Mutating an antibody Fv against an HTH HARE-type domain

The target is an HTH HARE-type domain-containing protein from Mycoplasmopsis.

Target sequence: MKESGGCMKTMLSIALEYISEKSKDGKNIKFNDIFKEIKANLNDKWVAEAENKNLDFKDLETNKKGELYRLLTVDSRFVHKGNNEWTIRNGFEINK

Starting antibody Fv, numbered sequentially along each chain: VH: QVQLVQSGAEVKKPGSSVKVSCKASGYTFTYPDINWVRQAPGQGLEWMGWILRIFGTTYYNPKFKGRVTITADKSTSTAYMELSSLRSEDTAVYYCARRDHIDDGDYWGQGTTVTVSS VL: DIVMTQSPDSLAVSLGERATINCRSSQSHLFSNGVFDLEWYQQKPGQPPKLLIYKVTNRASGVPDRFSGSGSGTDFTLTISSLQAEDVAVYYCFHTTSKTSTFGGGTKVEIK

Predicted structure:
Amino acid sequence: MKESGGCMKTMLSIALEYISEKSKDGKNIKFNDIFKEIKANLNDKWVAEAENKNLDFKDLETNKKGELYRLLTVDSRFVHKGNNEWTIRNGFEINK
Amino acid sequence: QVQLVQSGAEVKKPGSSVKVSCKASGYTFTYPDINWVRQAPGQGLEWMGWILRIFGTTYYNPKFKGRVTITADKSTSTAYMELSSLRSEDTAVYYCARRDHIDDGDYWGQGTTVTVSS
Amino acid sequence: DIVMTQSPDSLAVSLGERATINCRSSQSHLFSNGVFDLEWYQQKPGQPPKLLIYKVTNRASGVPDRFSGSGSGTDFTLTISSLQAEDVAVYYCFHTTSKTSTFGGGTKVEIK
Repeated sequence: MKESGGCMKTMLSIALEYISEKSKDGKNIKFNDIFKEIKANLNDKWVAEAENKNLDFKDLETNKKGELYRLLTVDSRFVHKGNNEWTIRNGFEINK
Repeated sequence: QVQLVQSGAEVKKPGSSVKVSCKASGYTFTYPDINWVRQAPGQGLEWMGWILRIFGTTYYNPKFKGRVTITADKSTSTAYMELSSLRSEDTAVYYCARRDHIDDGDYWGQGTTVTVSS
Repeated sequence: DIVMTQSPDSLAVSLGERATINCRSSQSHLFSNGVFDLEWYQQKPGQPPKLLIYKVTNRASGVPDRFSGSGSGTDFTLTISSLQAEDVAVYYCFHTTSKTSTFGGGTKVEIK
């Protein structure tokens, strides 16, 4: 399915796209690499959030790591391969 | 052989607060989370919130709207749930539960009875 | 907010017969080509709940094969293919997202 213009990036959409792309050659993807990609996309939003809520940025970032971990464990599209490495479950098509 | 042991029963007056502890022992999984669940007499289960103890990340059921605070002390392997502004409808058994959702790991505390009465 | 609606509220089934419990989510999480963790719990009187099924269809370790889970979209089912006396309990569906979780209202299963 073609994305409509102005598609918003979320932690979920970034994770799905990144893991899907990086696992095409059979490699499993490390949690820290997934988080790095998400941070690269959302860091400005997180900086603004920390300022608006008067939060320490390191604490907010740690909370975002927890959110990502929970997301990977509860969404059926993600598969844990041990050692906190992840892939996408067979039969899902991200680019449709 | 993960075990969750909760603090003892409490009787509280309306308007006060209660803080229930949940001590974990045995094997500790990487990035485990602790959920708090309550059950009023004769009623169903109600999820209150969770904490991922490694990161301190918390989320709460909006029903409680800031009355619930979940914390953890990593040095004692203990999670806490504090419920403020108690009302009679907060009378319930309060459970802590560990679930990491990767597999079938599922561990529950014995429950803590909190009775709110004048 | 996601609401999980279970039906029926109570169910009386003869020993050896099939029991079917339904759970409906107020929102579909499949529009993103995935399903967040949908679990089933069994709770016997005076005990904490026990996990039966996770991620819709996976039977937890030690759970008899007469228990099975199915469903997709907004509609999910727990089936006990041949009810045994020890299966008298209240059953809950449980939906977990990256942030929050929600229990269904529960279904009491009794022997007819």

Every structure and every change in binding described here is a computed prediction, not a measurement.

Q: In round 1, with light-chain threonine 96 mutated to valine and light-chain serine 98 to alanine, would the binder hold the target more firmly?

A: No, less firmly, by prediction. In the starting design, light-chain Thr96 rests against target Val74 and light-chain Ser98 against target Leu71. The mutant cannot be placed reliably on the target, so its contacts offer no explanation. The starting design remains the baseline, the best design so far.

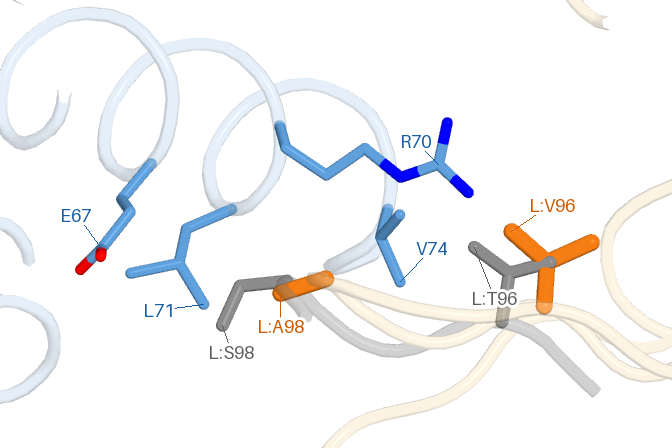
Light-chain serine 98 to alanine and threonine 96 to valine, with old side chains in gray, new ones in orange, and target Glu67, Arg70, Leu71 and Val74 in blue. Only one of the repeated predictions is pictured each time, with dashes for its possible hydrogen bonds; the text goes by what most predictions agree on, which may be fewer bonds.

Q: Suppose round 2 changes heavy-chain phenylalanine 55 to serine, heavy-chain isoleucine 102 to histidine and light-chain glycine 34 to glutamate. Does this make a poorer binder?

A: Yes, a poorer one is predicted, and the baseline stays. Heavy-chain Phe55 lies against target Lys65 and Gly66, and heavy-chain Ile102 against target Thr73, His80 and Trp86. Polar replacements may weaken both patches, but the mutant's placement is uncertain and no single mutation can be blamed.

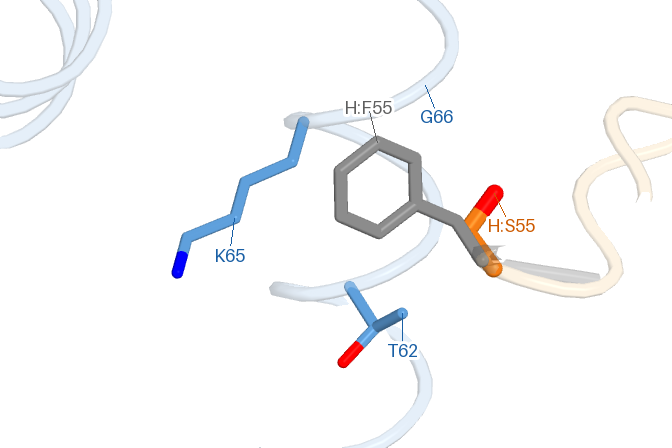
Heavy-chain phenylalanine 55 to serine, overlaid on the earlier pose, with target Thr62, Lys65 and Gly66.

Q: Is round 3, light-chain glycine 34 to glutamate with light-chain lysine 99 to glycine, an upgrade?

A: No, a predicted downgrade, so both are dropped. Light-chain Gly34 only grazes target Ser76, Arg77 and Phe92, whereas light-chain Lys99 forms a salt bridge with target Glu67. Glycine cannot supply that charge pair, a plausible cost, though no dependable model of the new complex emerges.

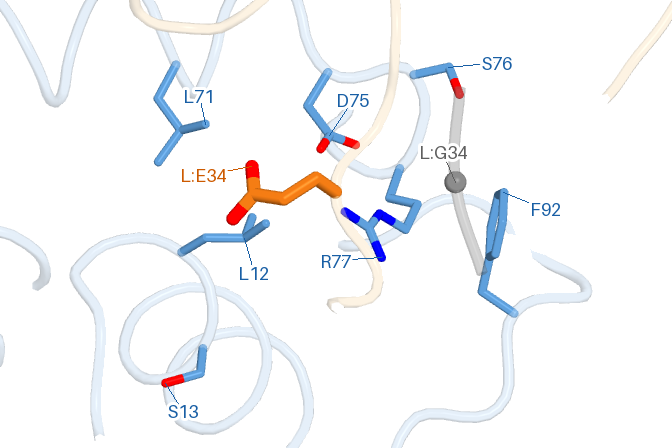
Light-chain glycine 34 to glutamate, overlaid on the earlier pose, with target residues including Ser76, Arg77 and Phe92.

Q: In round 4, does heavy-chain aspartate 103 to leucine render the binder less effective?

A: Yes, less effective in the prediction, and the baseline stands. Heavy-chain Asp103 has no lasting target contact and the mutant has no clear placement, so contacts do not explain this. The aspartate might support the shape of its own loop.

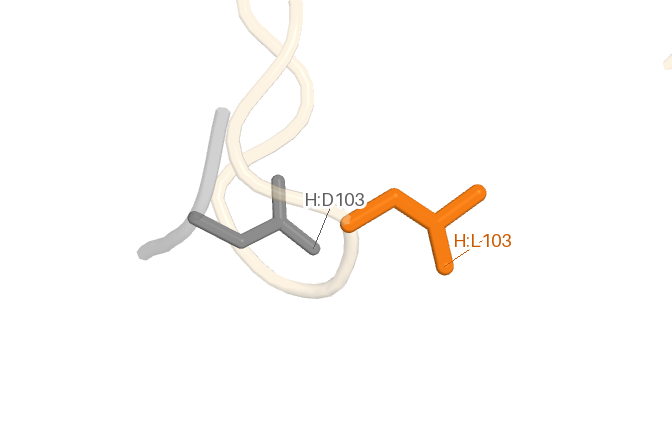
Heavy-chain aspartate 103 to leucine, overlaid on the earlier pose, with no target residue close enough to draw.

Q: If round 5 adopts heavy-chain threonine 57 to alanine, light-chain serine 98 to alanine and light-chain serine 101 to aspartate, are they worth keeping?

A: Yes, predicted binding improves, and all three enter the baseline. At light-chain position 101, a hydrogen bond to target Arg70 becomes a salt bridge. Light-chain Ala98 touches target Glu67 and Arg70 as well as Leu71, while heavy-chain position 57 trades target Asn63 and Gly66 for Thr62. Light-chain Thr96 also gains a hydrogen bond to target Arg70. That arginine already pairs with heavy-chain Asp33, and a second acidic partner plausibly helps, although no mutation is isolated here.

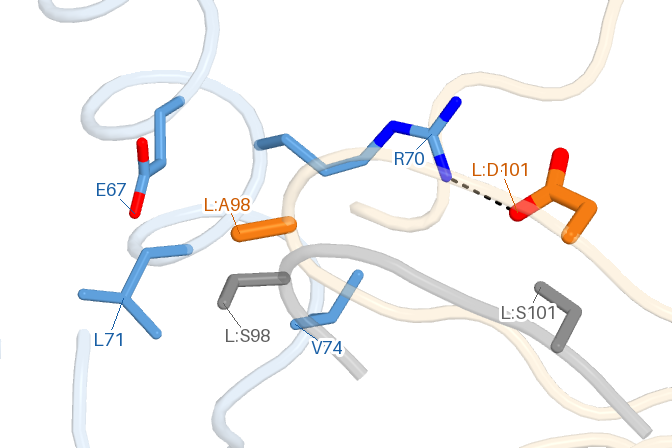
Light-chain serine 98 to alanine and serine 101 to aspartate, with target Glu67, Arg70, Leu71 and Val74.

Q: Is the binder worse than the baseline after round 6, heavy-chain leucine 52 to phenylalanine and heavy-chain isoleucine 102 to asparagine?

A: Yes, it is predicted to bind far worse, and neither is kept. Heavy-chain Leu52 sits against target Tyr69, and heavy-chain Ile102 against target Thr73, His80 and Trp86. The mutant's position is unresolved, but the ring may crowd the first site, and polar asparagine may suit the second poorly.

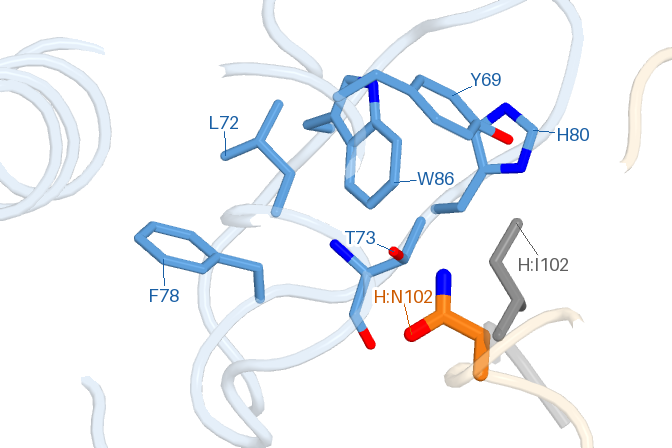
Heavy-chain isoleucine 102 to asparagine, with target residues including Thr73, His80 and Trp86.

Q: In round 7, with light-chain glycine 34 mutated to aspartate and light-chain aspartate 101 to glycine, would the binder hold on more firmly?

A: No, less firmly as modelled, so the baseline holds. Light-chain position 34 loses its faint contact with target Asp75 and Arg77, and light-chain Gly101 gives up the salt bridge to target Arg70. Heavy-chain Ile102 also parts from target Trp86, and light-chain Ala98 from target Leu71. The missing bridge is a likely contributor, though replacing the flexible glycine could matter too.

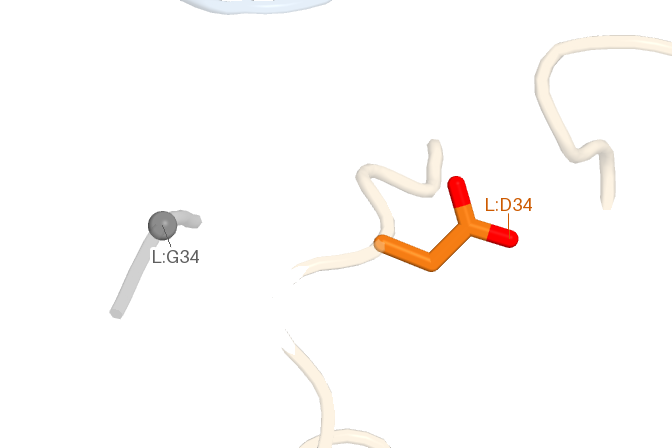
Light-chain glycine 34 to aspartate, with the old binder overlaid on the new pose and no target residue close enough to draw.

Q: Suppose round 8 brings light-chain serine 32 to asparagine and light-chain lysine 99 to arginine. Is the result a poorer binder?

A: No, it is expected to be about as good, and the baseline is unchanged. Light-chain position 32 makes no steady contact either way. Light-chain Arg99 keeps the lysine's contact with target Glu67 and forms a salt bridge there, but also approaches the positive target Lys64. Attraction and repulsion may cancel.

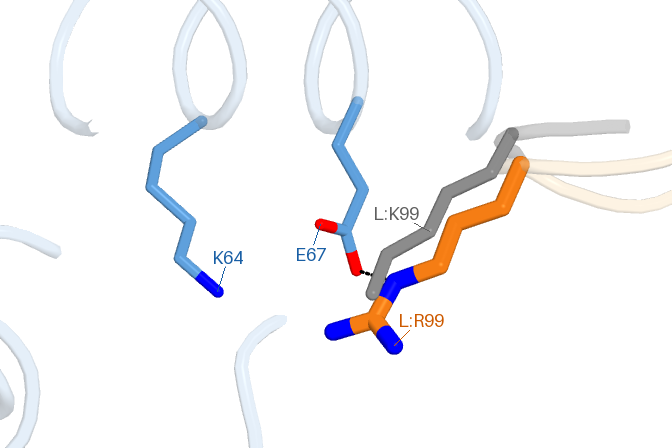
Light-chain lysine 99 to arginine, with target Lys64 and Glu67.

Q: Is round 9, light-chain valine 35 to glutamine, an upgrade?

A: No, more of a sidegrade in predicted binding, and it is not carried forward. The valine brushes target Val74 and Ser76, while the glutamine leans on target Leu12. This looks like an exchange of modest contacts.

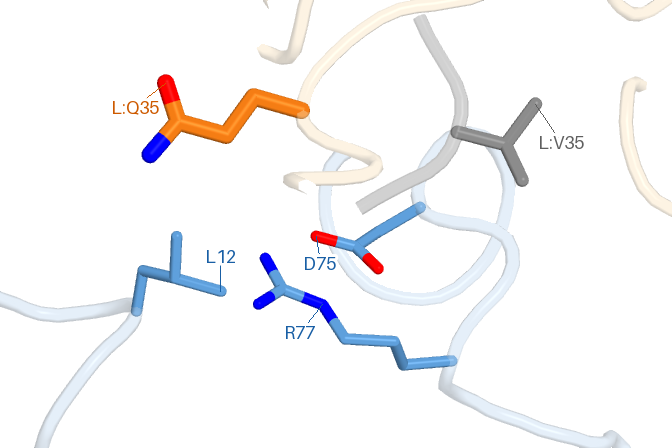
Light-chain valine 35 to glutamine, with the old binder overlaid on the new pose, beside target Leu12, Asp75 and Arg77.

Q: In round 10, does heavy-chain tyrosine 31 to asparagine make the binder less effective?

A: No, it is computed to be about equally effective. Neither side chain touches the target consistently in this comparison, which probably explains the tolerance. The baseline keeps its tyrosine.

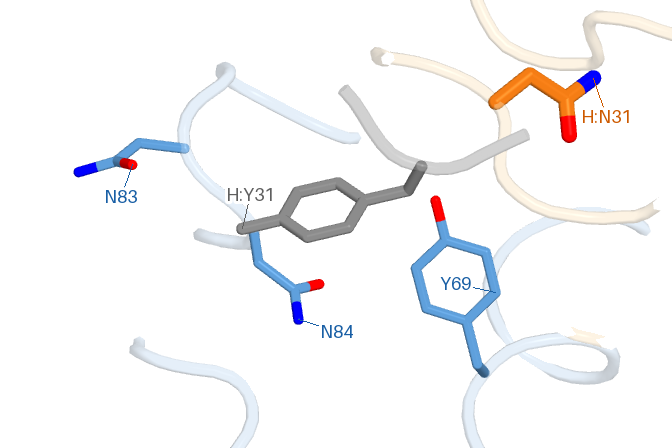
Heavy-chain tyrosine 31 to asparagine, with target Tyr69, Asn83 and Asn84.

Q: If round 11 adopts light-chain threonine 96 to valine alone, is it worth keeping?

A: Yes, predicted binding improves, and it joins the baseline. The threonine hydrogen-bonds to target Arg70 and rests on target Val74, while the similarly sized, nonpolar valine only skims both, so these contacts do not explain the gain. Light-chain Val96 and Ala98 fare worse together in round 1, without heavy-chain Ala57 and light-chain Asp101, which suggests that their value depends on their surroundings.

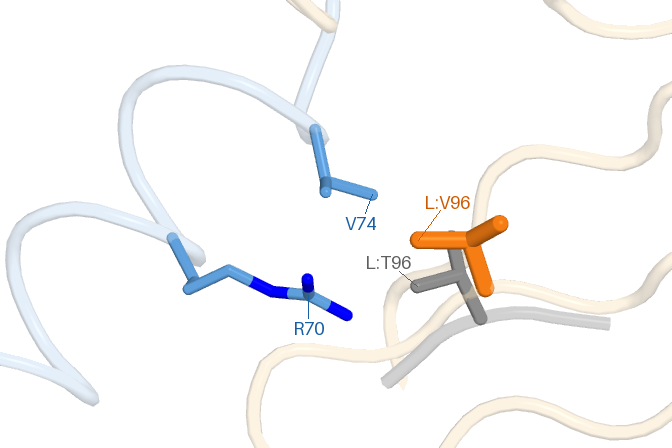
Light-chain threonine 96 to valine, with target Arg70 and Val74.

Q: Is the binder worse than the baseline after round 12, heavy-chain leucine 52 to phenylalanine and light-chain phenylalanine 36 to tyrosine?

A: Yes, modelled binding is far worse, and both are discarded. Heavy-chain position 52 still meets target Tyr69 and light-chain position 36 still grazes target Val74, so the contacts reveal little. Heavy-chain Phe52 also features in the large drop of round 6, making its bulk a suspect, though neither round tests it alone.

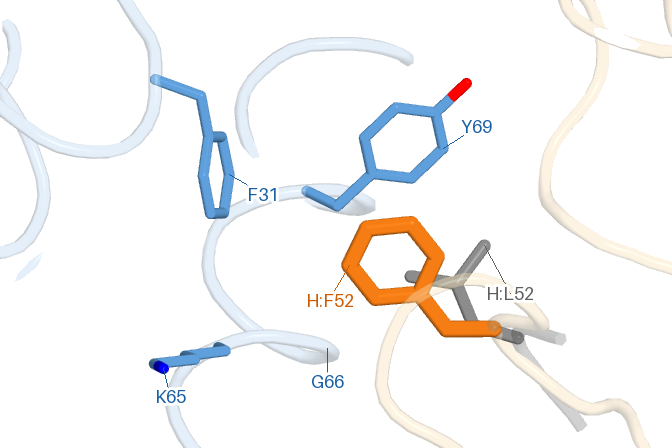
Heavy-chain leucine 52 to phenylalanine, with target Phe31, Lys65, Gly66 and Tyr69.

Q: In round 13, with heavy-chain threonine 58 mutated to serine, light-chain alanine 98 to glutamine and light-chain aspartate 101 to arginine, would the binder hold on more firmly?

A: No, far less firmly by prediction, so the baseline stays. Beforehand, heavy-chain Thr58 makes a backbone hydrogen bond to target Asn63, light-chain Ala98 fits against target Glu67 and Leu71, and light-chain Asp101 pairs with target Arg70. The mutant cannot be positioned with confidence. Reversing the charge probably turns attraction into repulsion, and glutamine may overfill the alanine's space.

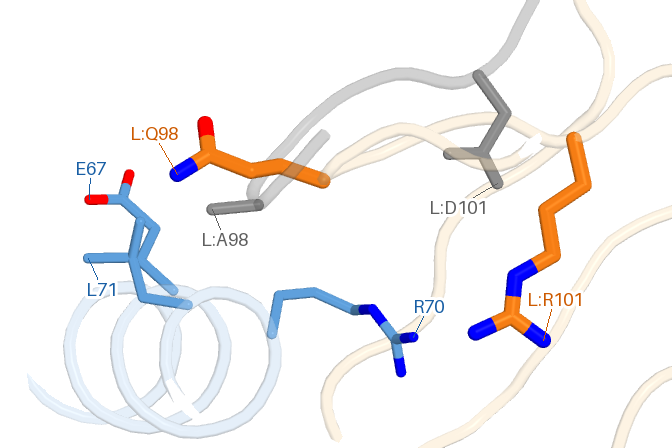
Light-chain alanine 98 to glutamine and aspartate 101 to arginine, with target Glu67, Arg70 and Leu71.

Q: Suppose round 14 introduces heavy-chain histidine 101 to arginine and light-chain valine 35 to serine. Does this make a poorer binder?

A: No, a better one is predicted, and it becomes the baseline. Light-chain Val35 lies against target Leu12, Val74 and Asp75, whereas serine hydrogen-bonds to that aspartate. Heavy-chain Arg101 loses the histidine's contact with target Thr73 and sits near the like-charged target Arg70. The hydrogen bond is the easier benefit to see, but the two effects cannot be separated.

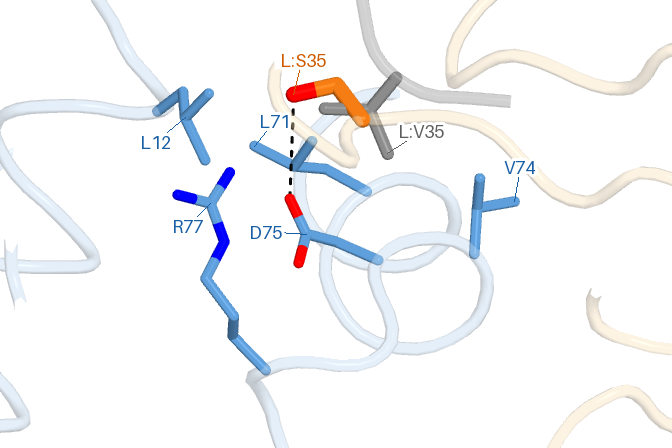
Light-chain valine 35 to serine, with target residues including Leu12, Val74 and Asp75.

Q: Is round 15, heavy-chain glycine 105 to threonine with light-chain aspartate 37 to threonine, an upgrade?

A: Yes, a predicted upgrade, and both are carried forward. Heavy-chain position 105 has no steady target contact before or after, and light-chain position 37 stays against target Val74. An uncharged threonine may suit that nonpolar neighbour better, but the unchanged contacts leave the cause open.

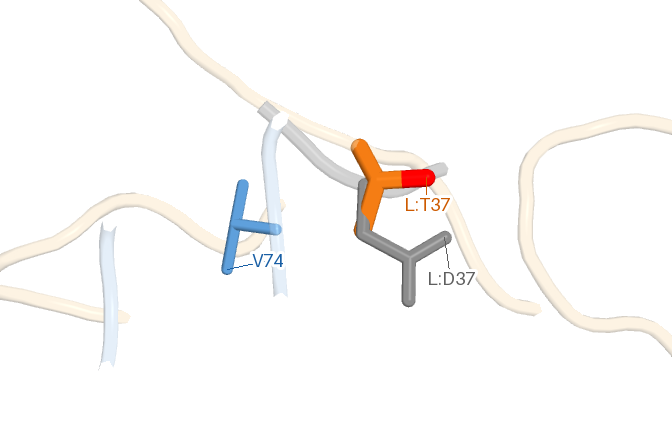
Light-chain aspartate 37 to threonine, with target Val74.

Q: In round 16, do the heavy-chain mutations phenylalanine 55 to tryptophan, alanine 57 to glycine and isoleucine 102 to arginine render the binder less effective?

A: Yes, less effective as computed, and none is kept. Heavy-chain Trp55 retains target Phe31 and Lys65 and adds Tyr69, while heavy-chain Gly57 loosens the contact with target Thr62. Heavy-chain Arg102 keeps target His80 and Trp86, loses Thr73 and hydrogen-bonds to Tyr69. The added contacts may not repay the lost packing and the cost of partly burying a charge.

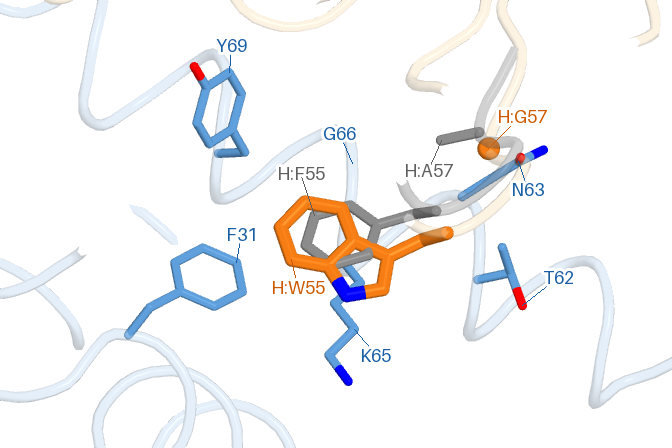
Heavy-chain phenylalanine 55 to tryptophan and alanine 57 to glycine, with target residues including Phe31, Thr62, Lys65 and Tyr69.

The best design overall comes from round 15 and is predicted to bind far better than the start, with a confidently modelled interface. It carries heavy-chain Ala57, Arg101 and Thr105, and light-chain Ser35, Thr37, Val96, Ala98 and Asp101.

Final design: VH: QVQLVQSGAEVKKPGSSVKVSCKASGYTFTYPDINWVRQAPGQGLEWMGWILRIFGATYYNPKFKGRVTITADKSTSTAYMELSSLRSEDTAVYYCARRDRIDDTDYWGQGTTVTVSS VL: DIVMTQSPDSLAVSLGERATINCRSSQSHLFSNGSFTLEWYQQKPGQPPKLLIYKVTNRASGVPDRFSGSGSGTDFTLTISSLQAEDVAVYYCFHVTAKTDTFGGGTKVEIK

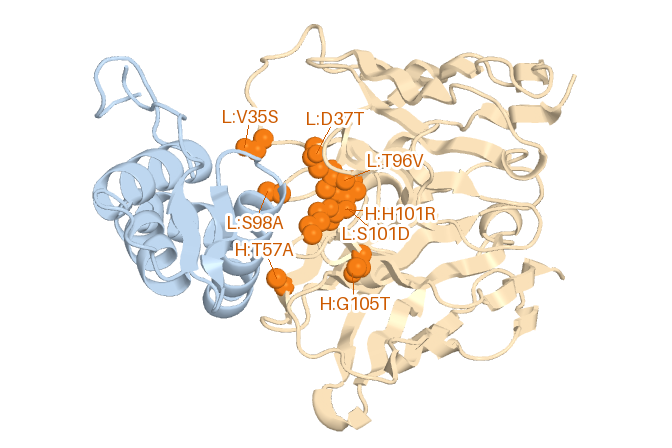
The whole final complex, with the target in pale blue, the binder in pale orange and side chains that differ from the start as orange spheres.

The predictions favor a binder that complements the charges on the target helix bearing Glu67 and Arg70. Acidic side chains at heavy-chain 33 and light-chain 101 pair with target Arg70, and lysine or arginine at light-chain 99 pairs with target Glu67. Around them, compact uncharged residues are favored: light-chain Val96, light-chain Ala98 by target Leu71, light-chain Thr37 by target Val74, and light-chain Ser35 as a hydrogen-bond partner for target Asp75.

They also favor nonpolar packing from the heavy chain: Trp50 on target Arg70, Leu52 on target Tyr69, Phe55 on target Phe31 and Lys65, Ala57 on target Thr62, and Ile102 on target Thr73, His80 and Trp86. They argue against removing or reversing the salt bridges, phenylalanine at heavy-chain 52, polar or charged residues at heavy-chain 102, acids at light-chain 34, and leucine in place of heavy-chain Asp103. Most of these preferences come from combined mutations, so each is best retested alone in the design that will carry it.